The target, a YpoC-like domain-containing protein from Pontibacillus yanchengensis, had this sequence: MYSIDSIDTWKKERDYIASLYKSRQNQKASSCMEKHIIGFIQSLYQLNEREYRDDASIHKDIEGFQYKPMNTVDRLTFIDHSKQHYHAYIQLDELYESLEKQFAKAKVLKKKDQS

The starting binder was an antibody Fv: VH: QVQLQQSGPGLVKPSGTLSLTCAVSGASIDRYYDWSWVRQSPGRGLEWIGGIYYTGTTEYSPSLKSRVTMSVDQPKNQFSLHLTSVTAADTAVYYCARRFPSIPYWGQGTLVTVSS VL: DIQLTQSPSSLSVSVGDRVTITCRASQAIYFSLAWYQQKPGKAPKLLLYAGDILKSGVPSRFSGSGSGTDFTLTISSLQPEDFATYYCQHSDLRVFFGGGTKVEIK

Here is the predicted structure of the unmutated complex.
């Protein structure tokens, strides 16, 4: 439900979120960003065939993941603590782009293993 | 699994200092998560006291900030609360907590009574 | 500076009832609202966050709705284990809690 849906939801909403920062509505942008940060984490877990639980030890789990963007934990930490600033938006957009590429990579490798 | 284990005295004299420690297991304090203290009393309900972020940055409730300090002992994987100049109004159950998403982890709670 | 006002302050209900609890913020908080369940002698338990996202392991009879300033927690069919006090919470840099809604057996 959330793997592809979260990426698609980000793509639909990212321009609106950018406009919130441009119009100095940073608290509203930060609230929207919080939801998409959670969506990213849920999708990353699903990509690695793990159920995301809100009591998870995200740092330890992601260290073991086969499919992940480079430096995921450090980048998520920066984004979460900088949500009021436009730079966090830029970094989250790059993470979602990388996540989509990881989904494509996983799909190709999974087909090779099954053949 | 993440566990938050609280320790500290449950009785404090008026005008004294309330000191509590939260030991964290199953996760490291030095990454991603922010660490908070929340208290609860029959008359005031749930009240956030403050939090310390992994960078060492702190944020305190405005009503308490003149009396509150928080610290991290990273080698021991612990964080602490100090509340000075306590009165009977500070009698409450105190919880340590880990934030994200929202507050999914809470310590067991420590009843702290301020009484002569 | 954000005040969260819950209503009602208490409810008397029966098993199987649909329960609705509201939380109103003094200024717009958009999607940044969580709901907690608390039983006597226990720490609060997170139910929902970001307005409508169900915490893993929480039964699907719990749901959240709303955005902006007005938010609702719904229990579609109350179960015996759902008698508890419910709190809303907003956080950004600082954390704010509602006053609670006690759900009691009729």
């Amino acid at each position: 439900m959330y793997s592809i849906d979260s990426i698609d939801t980000w793509k639909k909403e990212r321009d609106y979120i950018a406009s919130l920062y441009k119009s100095r509505q940073n608290q509203k942008a930060s609230s929207c960003m919080e939801k998409h940060i959670i969506g990213f984490i849920q999708s990353l877990y699903q990509l690695n065939e793990r159920e995301y639980r809100d009591d998870a030890s995200i740092h330890k789990d992601i260290e073991g993941f086969q499919y992940k963007p480079m430096n995921t934990v450090d980048r998520l930490t920066f984004i979460d603590h900088s949500k009021q600033h436009y730079h966090a938006y830029i970094q989250l957009d790059e993470l979602y782009e990388s996540l989509e590429k990881q989904f494509a990579k996983a799909k190709v490798l999974k087909k090779k293993d099954q053949s | 699994q993440v566990q938050l284990q609280q320790s500290g005295p449950g009785l404090v004299k008026p005008s004294g200092t309330l000191s509590l420690t939260c030991a964290v297991s199953g996760a490291s304090i030095d990454r991603y998560y922010d660490w908070s203290w929340v208290r609860q009393s029959p008359g005031r309900g749930l009240e956030w006291i403050g939090g310390i972020y992994y960078t060492g940055t702190t944020e305190y409730s405005p009503s308490l900030k003149s009396r509150v300090t928080m610290s991290v002992d990273q080698p021991k994987n612990q964080f602490s609360l100090h509340l000075t100049s306590v009165t009977a109004a500070d009698t409450a159950v105190y919880y340590c907590a880990r934030r994200f998403p929202s507050i999914p982890y809470w310590g067991q709670g420590t009843l702290v009574t301020v009484s002569s | 500076d954000i005040q969260l006002t819950q209503s009602p302050s208490s409810l008397s209900v029966s098993v199987g009832d649909r329960v609705t609890i509201t939380c109103r913020a003094s200024q717009a908080i958009y999607f940044s609202l969580a709901w907690y369940q608390q039983k006597p002698g226990k720490a609060p338990k997170l139910l929902l966050y970001a307005g409508d996202i169900l915490k893993s392991g929480v039964p699907s009879r719990f749901s959240g709705s709303g955005s902006g300033t007005d938010f609702t927690l719904t229990i579609s069919s109350l179960q015996p284990e759902d008698f508890a006090t419910y709190y809303c919470q907003h956080s950004d840099l600082r954390v704010f809690f509602g006053g609670g809604t006690k759900v009691e057996i009729k």

Its heavy and light chains are marked HC and LC, and numbering runs sequentially along each chain. Nothing here rests on binding measurements, as every structure and outcome was computed.

The site was largely helical. At its centre, HC F100 lay against target I38, I41 and I58, a hydrophobic patch. Other heavy-chain residues met target L76, T77 and H81 and hydrogen-bonded to the backbone around target A56. LC CDR1 met the helix around target S31, while LC CDR2 reached target K35 and the acidic loop residue D54. This design was the current lead at the outset, and each trial was built on, and compared with, the lead of that moment.

Trial 1 evaluated LC K55->Y. This binder was predicted to bind more weakly than the current lead. The CDR2 lysine had rested against target D54, and the variant could not be placed reliably. Losing a positive charge beside that carboxylate was a likely cause.

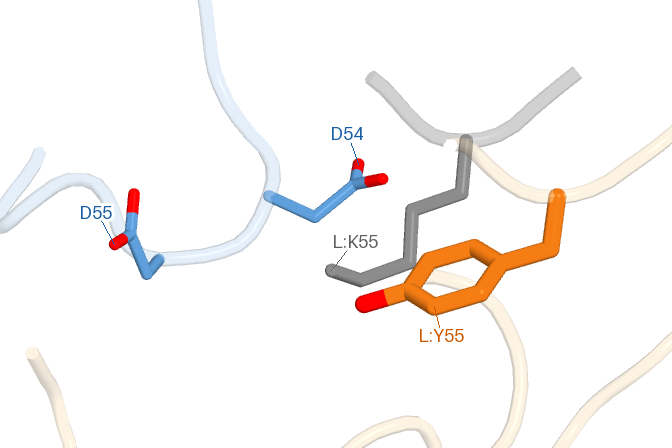
LC K55->Y is shown near target D54 and D55, with the old side chain gray, the new one orange and target residues blue. Each close-up shows one of several predicted models, with close polar atoms joined by dashes; a bond that most other predictions lack is treated as absent in the text.

In trial 2, the predicted consequence of LC I53->W was weakened binding. This CDR2 isoleucine had only grazed target K35, and no dependable pose emerged with tryptophan. The much larger ring may have been hard to accommodate at the rim of the site.

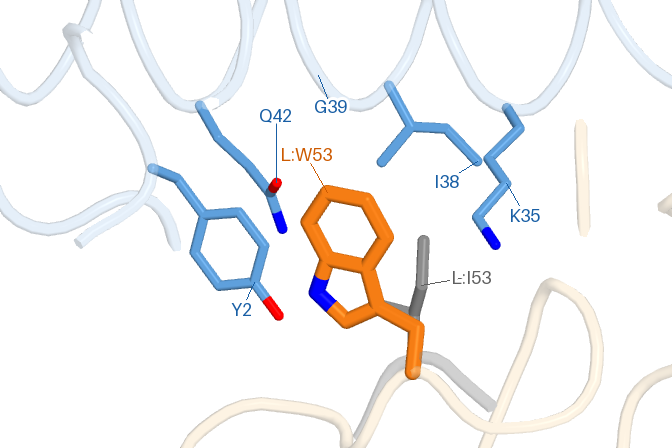
LC I53->W is overlaid on the earlier pose, near target K35, I38 and Q42.

If HC P101->G was made, as in trial 3, the binder was expected to bind the target worse. The proline had leaned on target D54, whereas the glycine's contacts remained uncertain. Glycine removes both a packing surface and a backbone restraint, so it may have loosened CDR3 right beside HC F100.

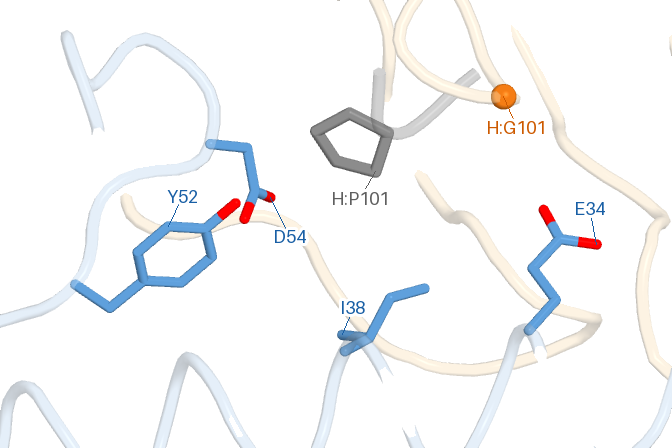
HC P101->G is overlaid on the earlier pose, with target E34, I38, Y52 and D54.

Against the target, LC A28->L in trial 4 made for a worse binder in the prediction. The CDR1 alanine had made only glancing contact with target Q27, and the variant had no trustworthy placement. The contacts did not explain the loss.

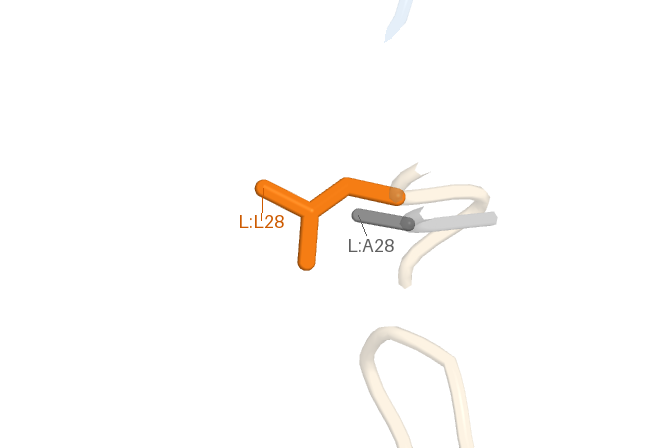
LC A28->L is shown with no target residue near enough to draw.

In trial 5, the modelled interface after LC Y30->L + LC F31->Y + LC S32->G was plausibly more stable. In this stretch of CDR1, LC Y30 had lain against target K28 and S31, whereas the leucine met target Y16 and C32, suitable nonpolar partners. LC F31 had touched target C32 and bonded to S31 through its backbone. The tyrosine packed against target E13, C32 and K35 and hydrogen-bonded to E13 and H36, a role suited to its added hydroxyl. The glycine gave up the serine's hydrogen bonds to target S31 and E34.

Elsewhere, HC P101 gained contact with target I38, LC D92 with target Q27 and LC L93 with target Q84, while some heavy-chain contacts with target D55, T77 and H81 lapsed. No single change could be credited, and all three were carried forward in the current lead.

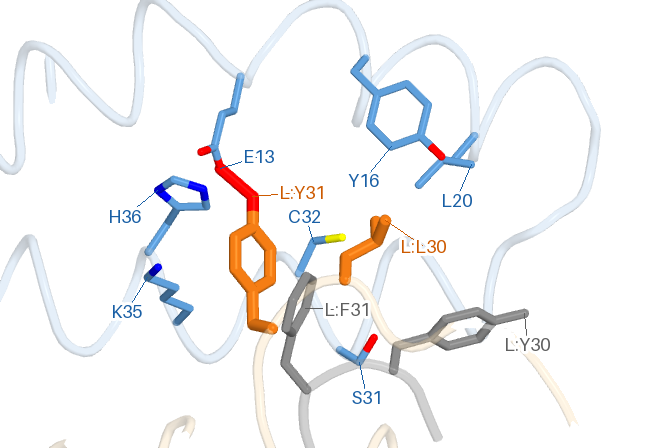
LC Y30->L + LC F31->Y is shown among target E13, Y16, C32, K35 and H36.

Trial 6 evaluated HC I103->F + LC L30->Y + LC Y31->F. This binder was predicted to bind far more weakly than the current lead, and its position was unresolved. The light-chain reversions removed the leucine beside target Y16 and the hydroxyl available to target E13 and H36. Either might have mattered, but so might the bulkier replacement for HC I103, a CDR3 residue without steady target contact.

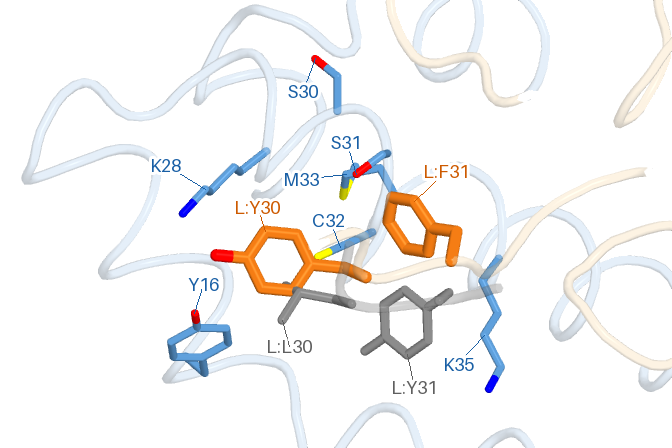
LC L30->Y + LC Y31->F is overlaid on the earlier pose, near target Y16, S31, C32 and K35.

In trial 7, the computed consequence of HC Y32->R was greatly weakened binding. The CDR1 tyrosine had nestled among target I58, L76, T77 and D80, and the arginine variant found no convincing pose. Despite the nearby aspartate, this partly hydrophobic surface probably suited a flat ring better than a flexible, charged side chain.

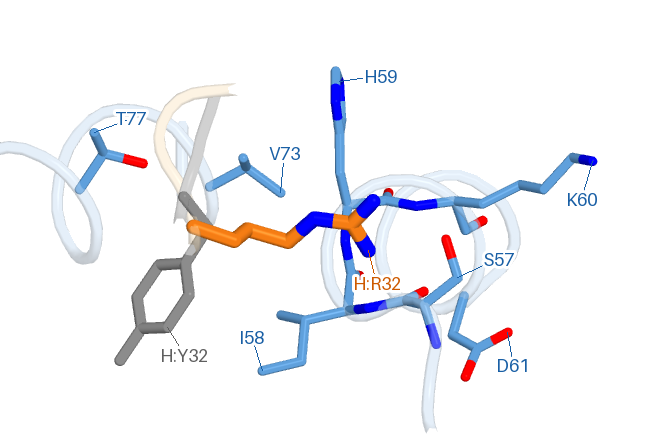
HC Y32->R is overlaid on the earlier pose, near target I58, H59, V73 and T77.

If HC P101->L + HC I103->F + LC L30->Y was made, as in trial 8, the binder was expected to bind much worse. HC P101 had contacted target I38 and D54, and LC L30 target Y16 and C32, but their replacements could not be placed. The changes at HC 103 and LC 30 recurred from trial 6, and losing the proline had been unfavorable in trial 3, so all remained suspects.

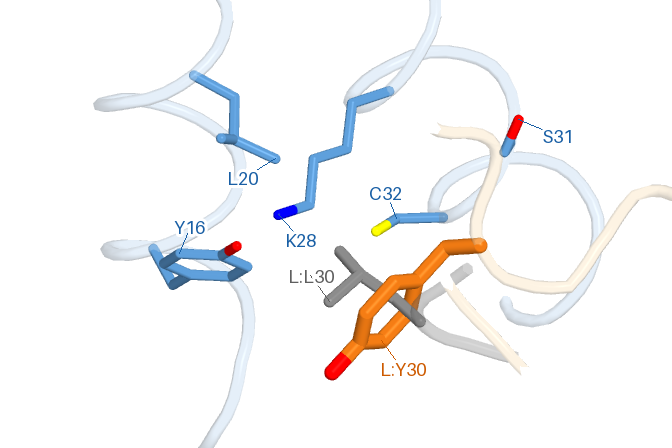
LC L30->Y is shown with target Y16, L20, K28, S31 and C32.

Against the target, LC R94->G in trial 9 made for a far worse predicted binder. The CDR3 arginine had merely brushed target Q27, too little to explain the drop, and the variant's pose was uncertain. The arginine may instead have helped its loop keep its shape.

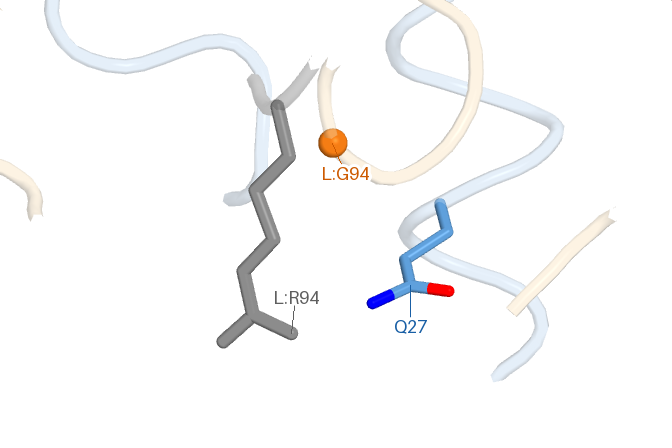
LC R94->G is overlaid on the earlier pose, beside target Q27.

In trial 10, the modelled interface after HC D30->E was plausibly much less stable. The CDR1 aspartate had sat against target H59, and no reliable contacts could be assigned to glutamate. Since the charge was unchanged, the extra methylene presumably upset the local fit. Even a conservative change can put a carboxylate out of position.

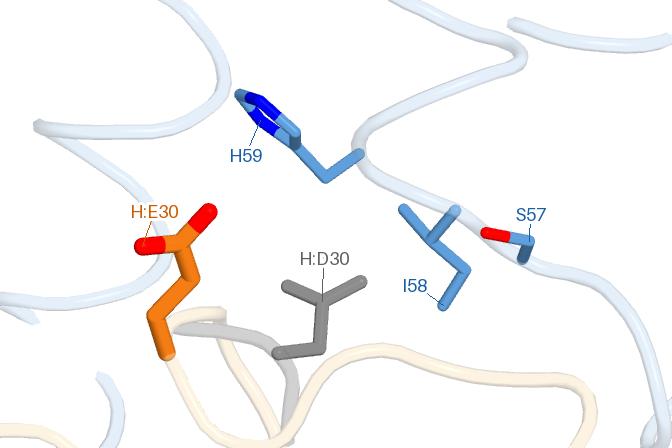
HC D30->E is shown beside target S57, I58 and H59.

Trial 11 evaluated LC Y31->R. This binder was computed to bind far more weakly than the current lead and had no well-defined pose. Arginine might seem a natural partner for target E13, but the tyrosine had combined hydrogen bonds to target E13 and H36 with packing against C32 and K35. Losing the ring and bringing a positive charge near target K35 were both plausible costs.

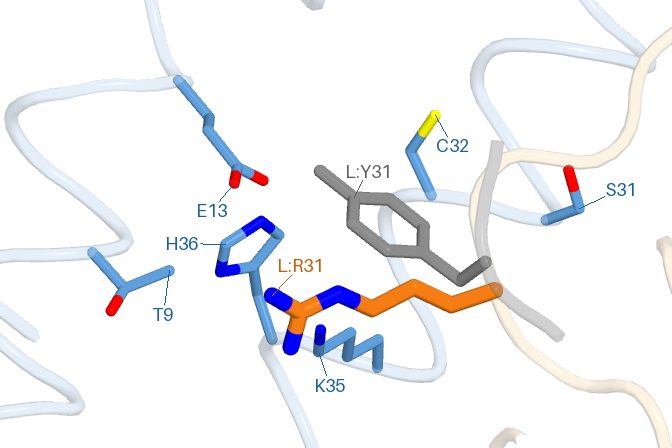
LC Y31->R is overlaid on the earlier pose, among target E13, C32, K35 and H36.

In trial 12, the predicted consequence of LC G51->L was greatly strengthened binding. Neither residue at this CDR2 position made steady contact with the target, so direct packing did not explain the gain. Elsewhere, HC F100 picked up target E34 and LC I2 picked up target Q27. LC L30 exchanged target Y16 for K28, and LC D92 lost target Q27. Leucine allows fewer backbone conformations than glycine and may have steadied the loop or its neighbors. This variant became the current lead.

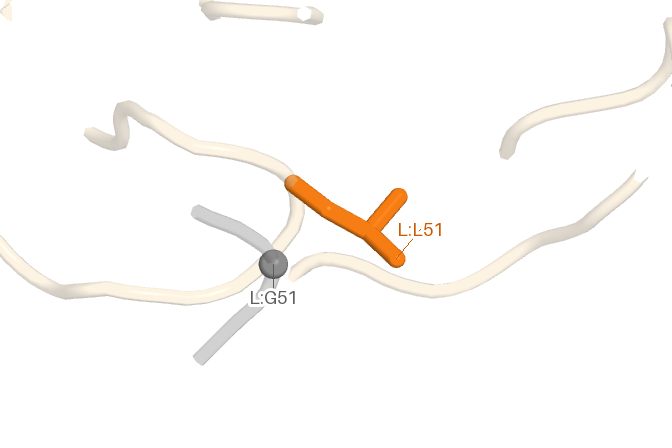
LC G51->L is shown with no target residue near enough to draw.

If HC Y32->K + HC Y105->L + LC A28->L was made, as in trial 13, the binder was expected to bind far worse. HC Y32 had covered the surface around target I58 and L76, HC Y105 had rested on target D55, and LC A28 on target K28. No credible arrangement replaced these contacts. The result echoed trials 4 and 7, although each change's share was unknown.

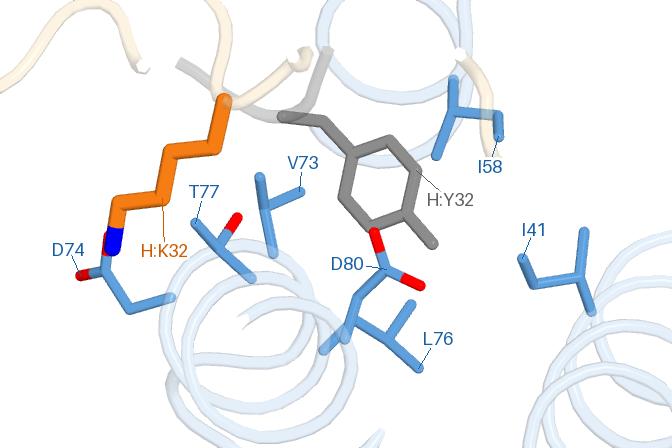
HC Y32->K is overlaid on the earlier pose, near target I58, L76, T77 and D80.

Against the target, HC R31->F + HC F100->I + LC K55->Y in trial 14 made for a much worse predicted binder, with no settled pose. The changes removed the charges behind the salt bridges from HC R31 to target D74 and from LC K55 to target D54. They also shrank the side chain spanning target I37, I38, I41 and I58. Any of these losses could have contributed.

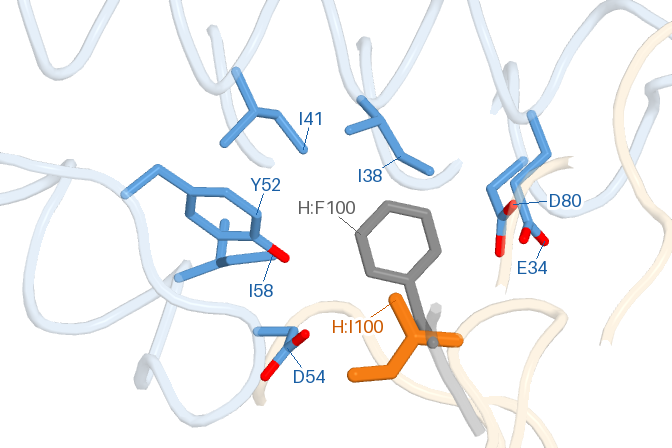
HC F100->I is overlaid on the earlier pose, among target E34, I38, I41 and I58.

In trial 15, the computed interface after HC S102->T + LC L30->F + LC Y49->N was plausibly far less stable. HC S102 had bonded through its backbone to target E34, LC L30 had fitted against target K28 and C32, and framework residue LC Y49 had engaged target I38 and D54. The new contacts were unclear. Crowding at the first two positions or lost aromatic packing at the third might have been responsible.

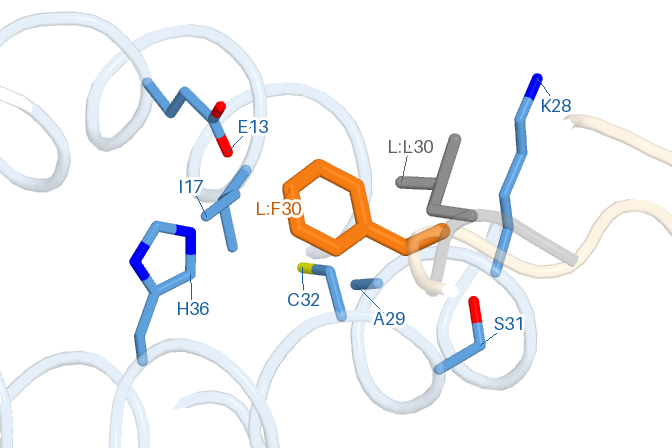
LC L30->F is overlaid on the earlier pose, near target K28, S31 and C32.

Trial 16 evaluated HC Y53->G. This binder was predicted to bind more strongly than the current lead, and replaced it. The CDR2 tyrosine had lain against target H81, while glycine made no lasting contact. HC D34 now packed against that histidine, LC I29 gained target S31 and LC L30 regained target Y16, although HC Y32 lost target T77. Removing the ring may have let the Fv settle more comfortably, a reminder that a side chain can touch the target without helping.

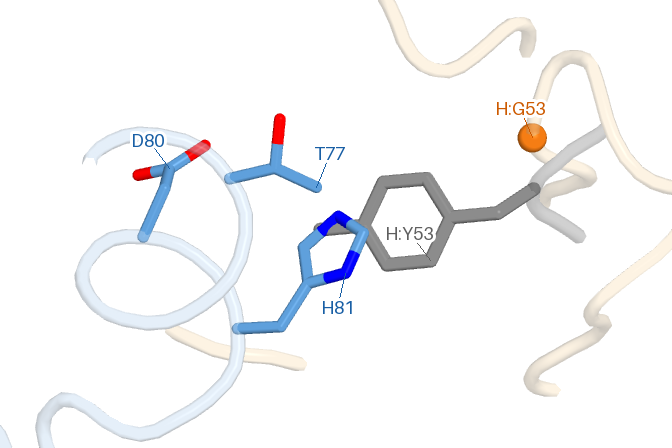
HC Y53->G is shown beside target T77, D80 and H81.

In trial 17, the modelled consequence of HC F100->R + LC Y31->L + LC H90->Y was sharply weakened binding, with no dependable pose. A charged residue replaced the ring facing the target's isoleucine cluster, probably a poor match. Leucine also lacked the hydroxyl that LC Y31 offered target E13, and tyrosine enlarged a CDR3 residue already against target S31. These effects could not be separated.

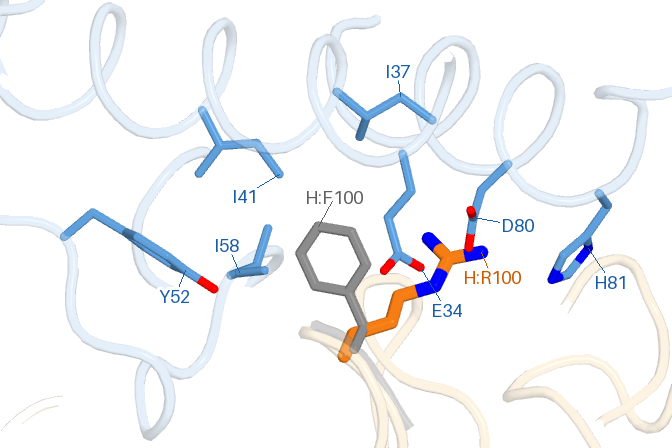
HC F100->R is overlaid on the earlier pose, among target E34, I37, I41 and I58.

Against the target, LC I29->T in trial 18 made for a far worse binder in the prediction. The isoleucine had touched target S31, and the threonine variant could not be positioned with confidence. A smaller, more polar side chain may have given less support to the CDR1 loop presenting LC L30 and LC Y31.

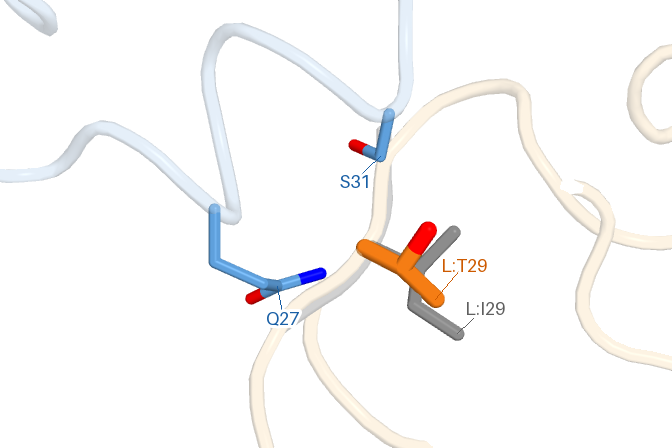
LC I29->T is overlaid on the earlier pose, beside target Q27 and S31.

The best design overall came from trial 16 and carried HC Y53->G + LC Y30->L + LC F31->Y + LC S32->G + LC G51->L. It was predicted to bind far better than the start, with a confidently modelled interface.

Its sequence was: VH: QVQLQQSGPGLVKPSGTLSLTCAVSGASIDRYYDWSWVRQSPGRGLEWIGGIGYTGTTEYSPSLKSRVTMSVDQPKNQFSLHLTSVTAADTAVYYCARRFPSIPYWGQGTLVTVSS VL: DIQLTQSPSSLSVSVGDRVTITCRASQAILYGLAWYQQKPGKAPKLLLYALDILKSGVPSRFSGSGSGTDFTLTISSLQPEDFATYYCQHSDLRVFFGGGTKVEIK

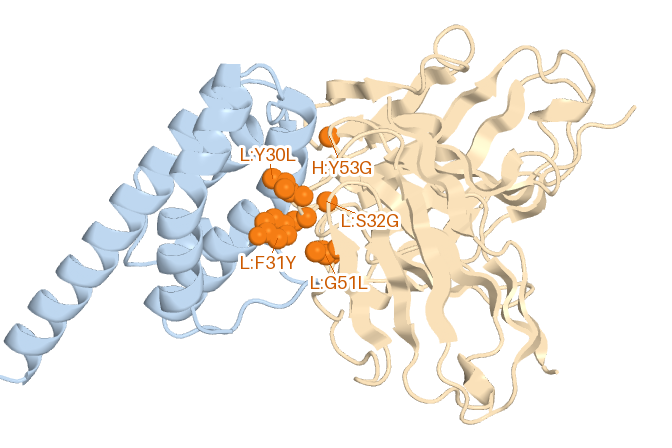
The whole final complex is shown with the target pale blue, the binder pale orange and side chains that differ from the start as orange spheres.

Taken together, the predictions favored a binder that covered the target's hydrophobic surface with aromatic rings: HC F100 over target I37, I38, I41 and I58, and HC Y32 against target I58, V73 and L76. Around these, they favored a rigid proline at HC 101, a short aspartate at HC 30 bonding to the target backbone from I58 to K60, and a positive charge at LC 55 opposite target D54.

Along the helix bearing target S31 and C32, the preferred LC CDR1 combined a small alanine at 28, aliphatic side chains at 29 and 30, a tyrosine at 31 reaching target E13, and glycine at 32, whose backbone bonded to that of target S31 in the final model. Leucine at LC 51 and glycine at HC 53 were also favored, apparently for indirect reasons.

The predictions argued against putting positive charges in place of the interface rings, enlarging rim residues such as LC A28 and LC I53, lengthening HC D30, making LC I29 polar, or introducing glycine at HC 101 or LC 94.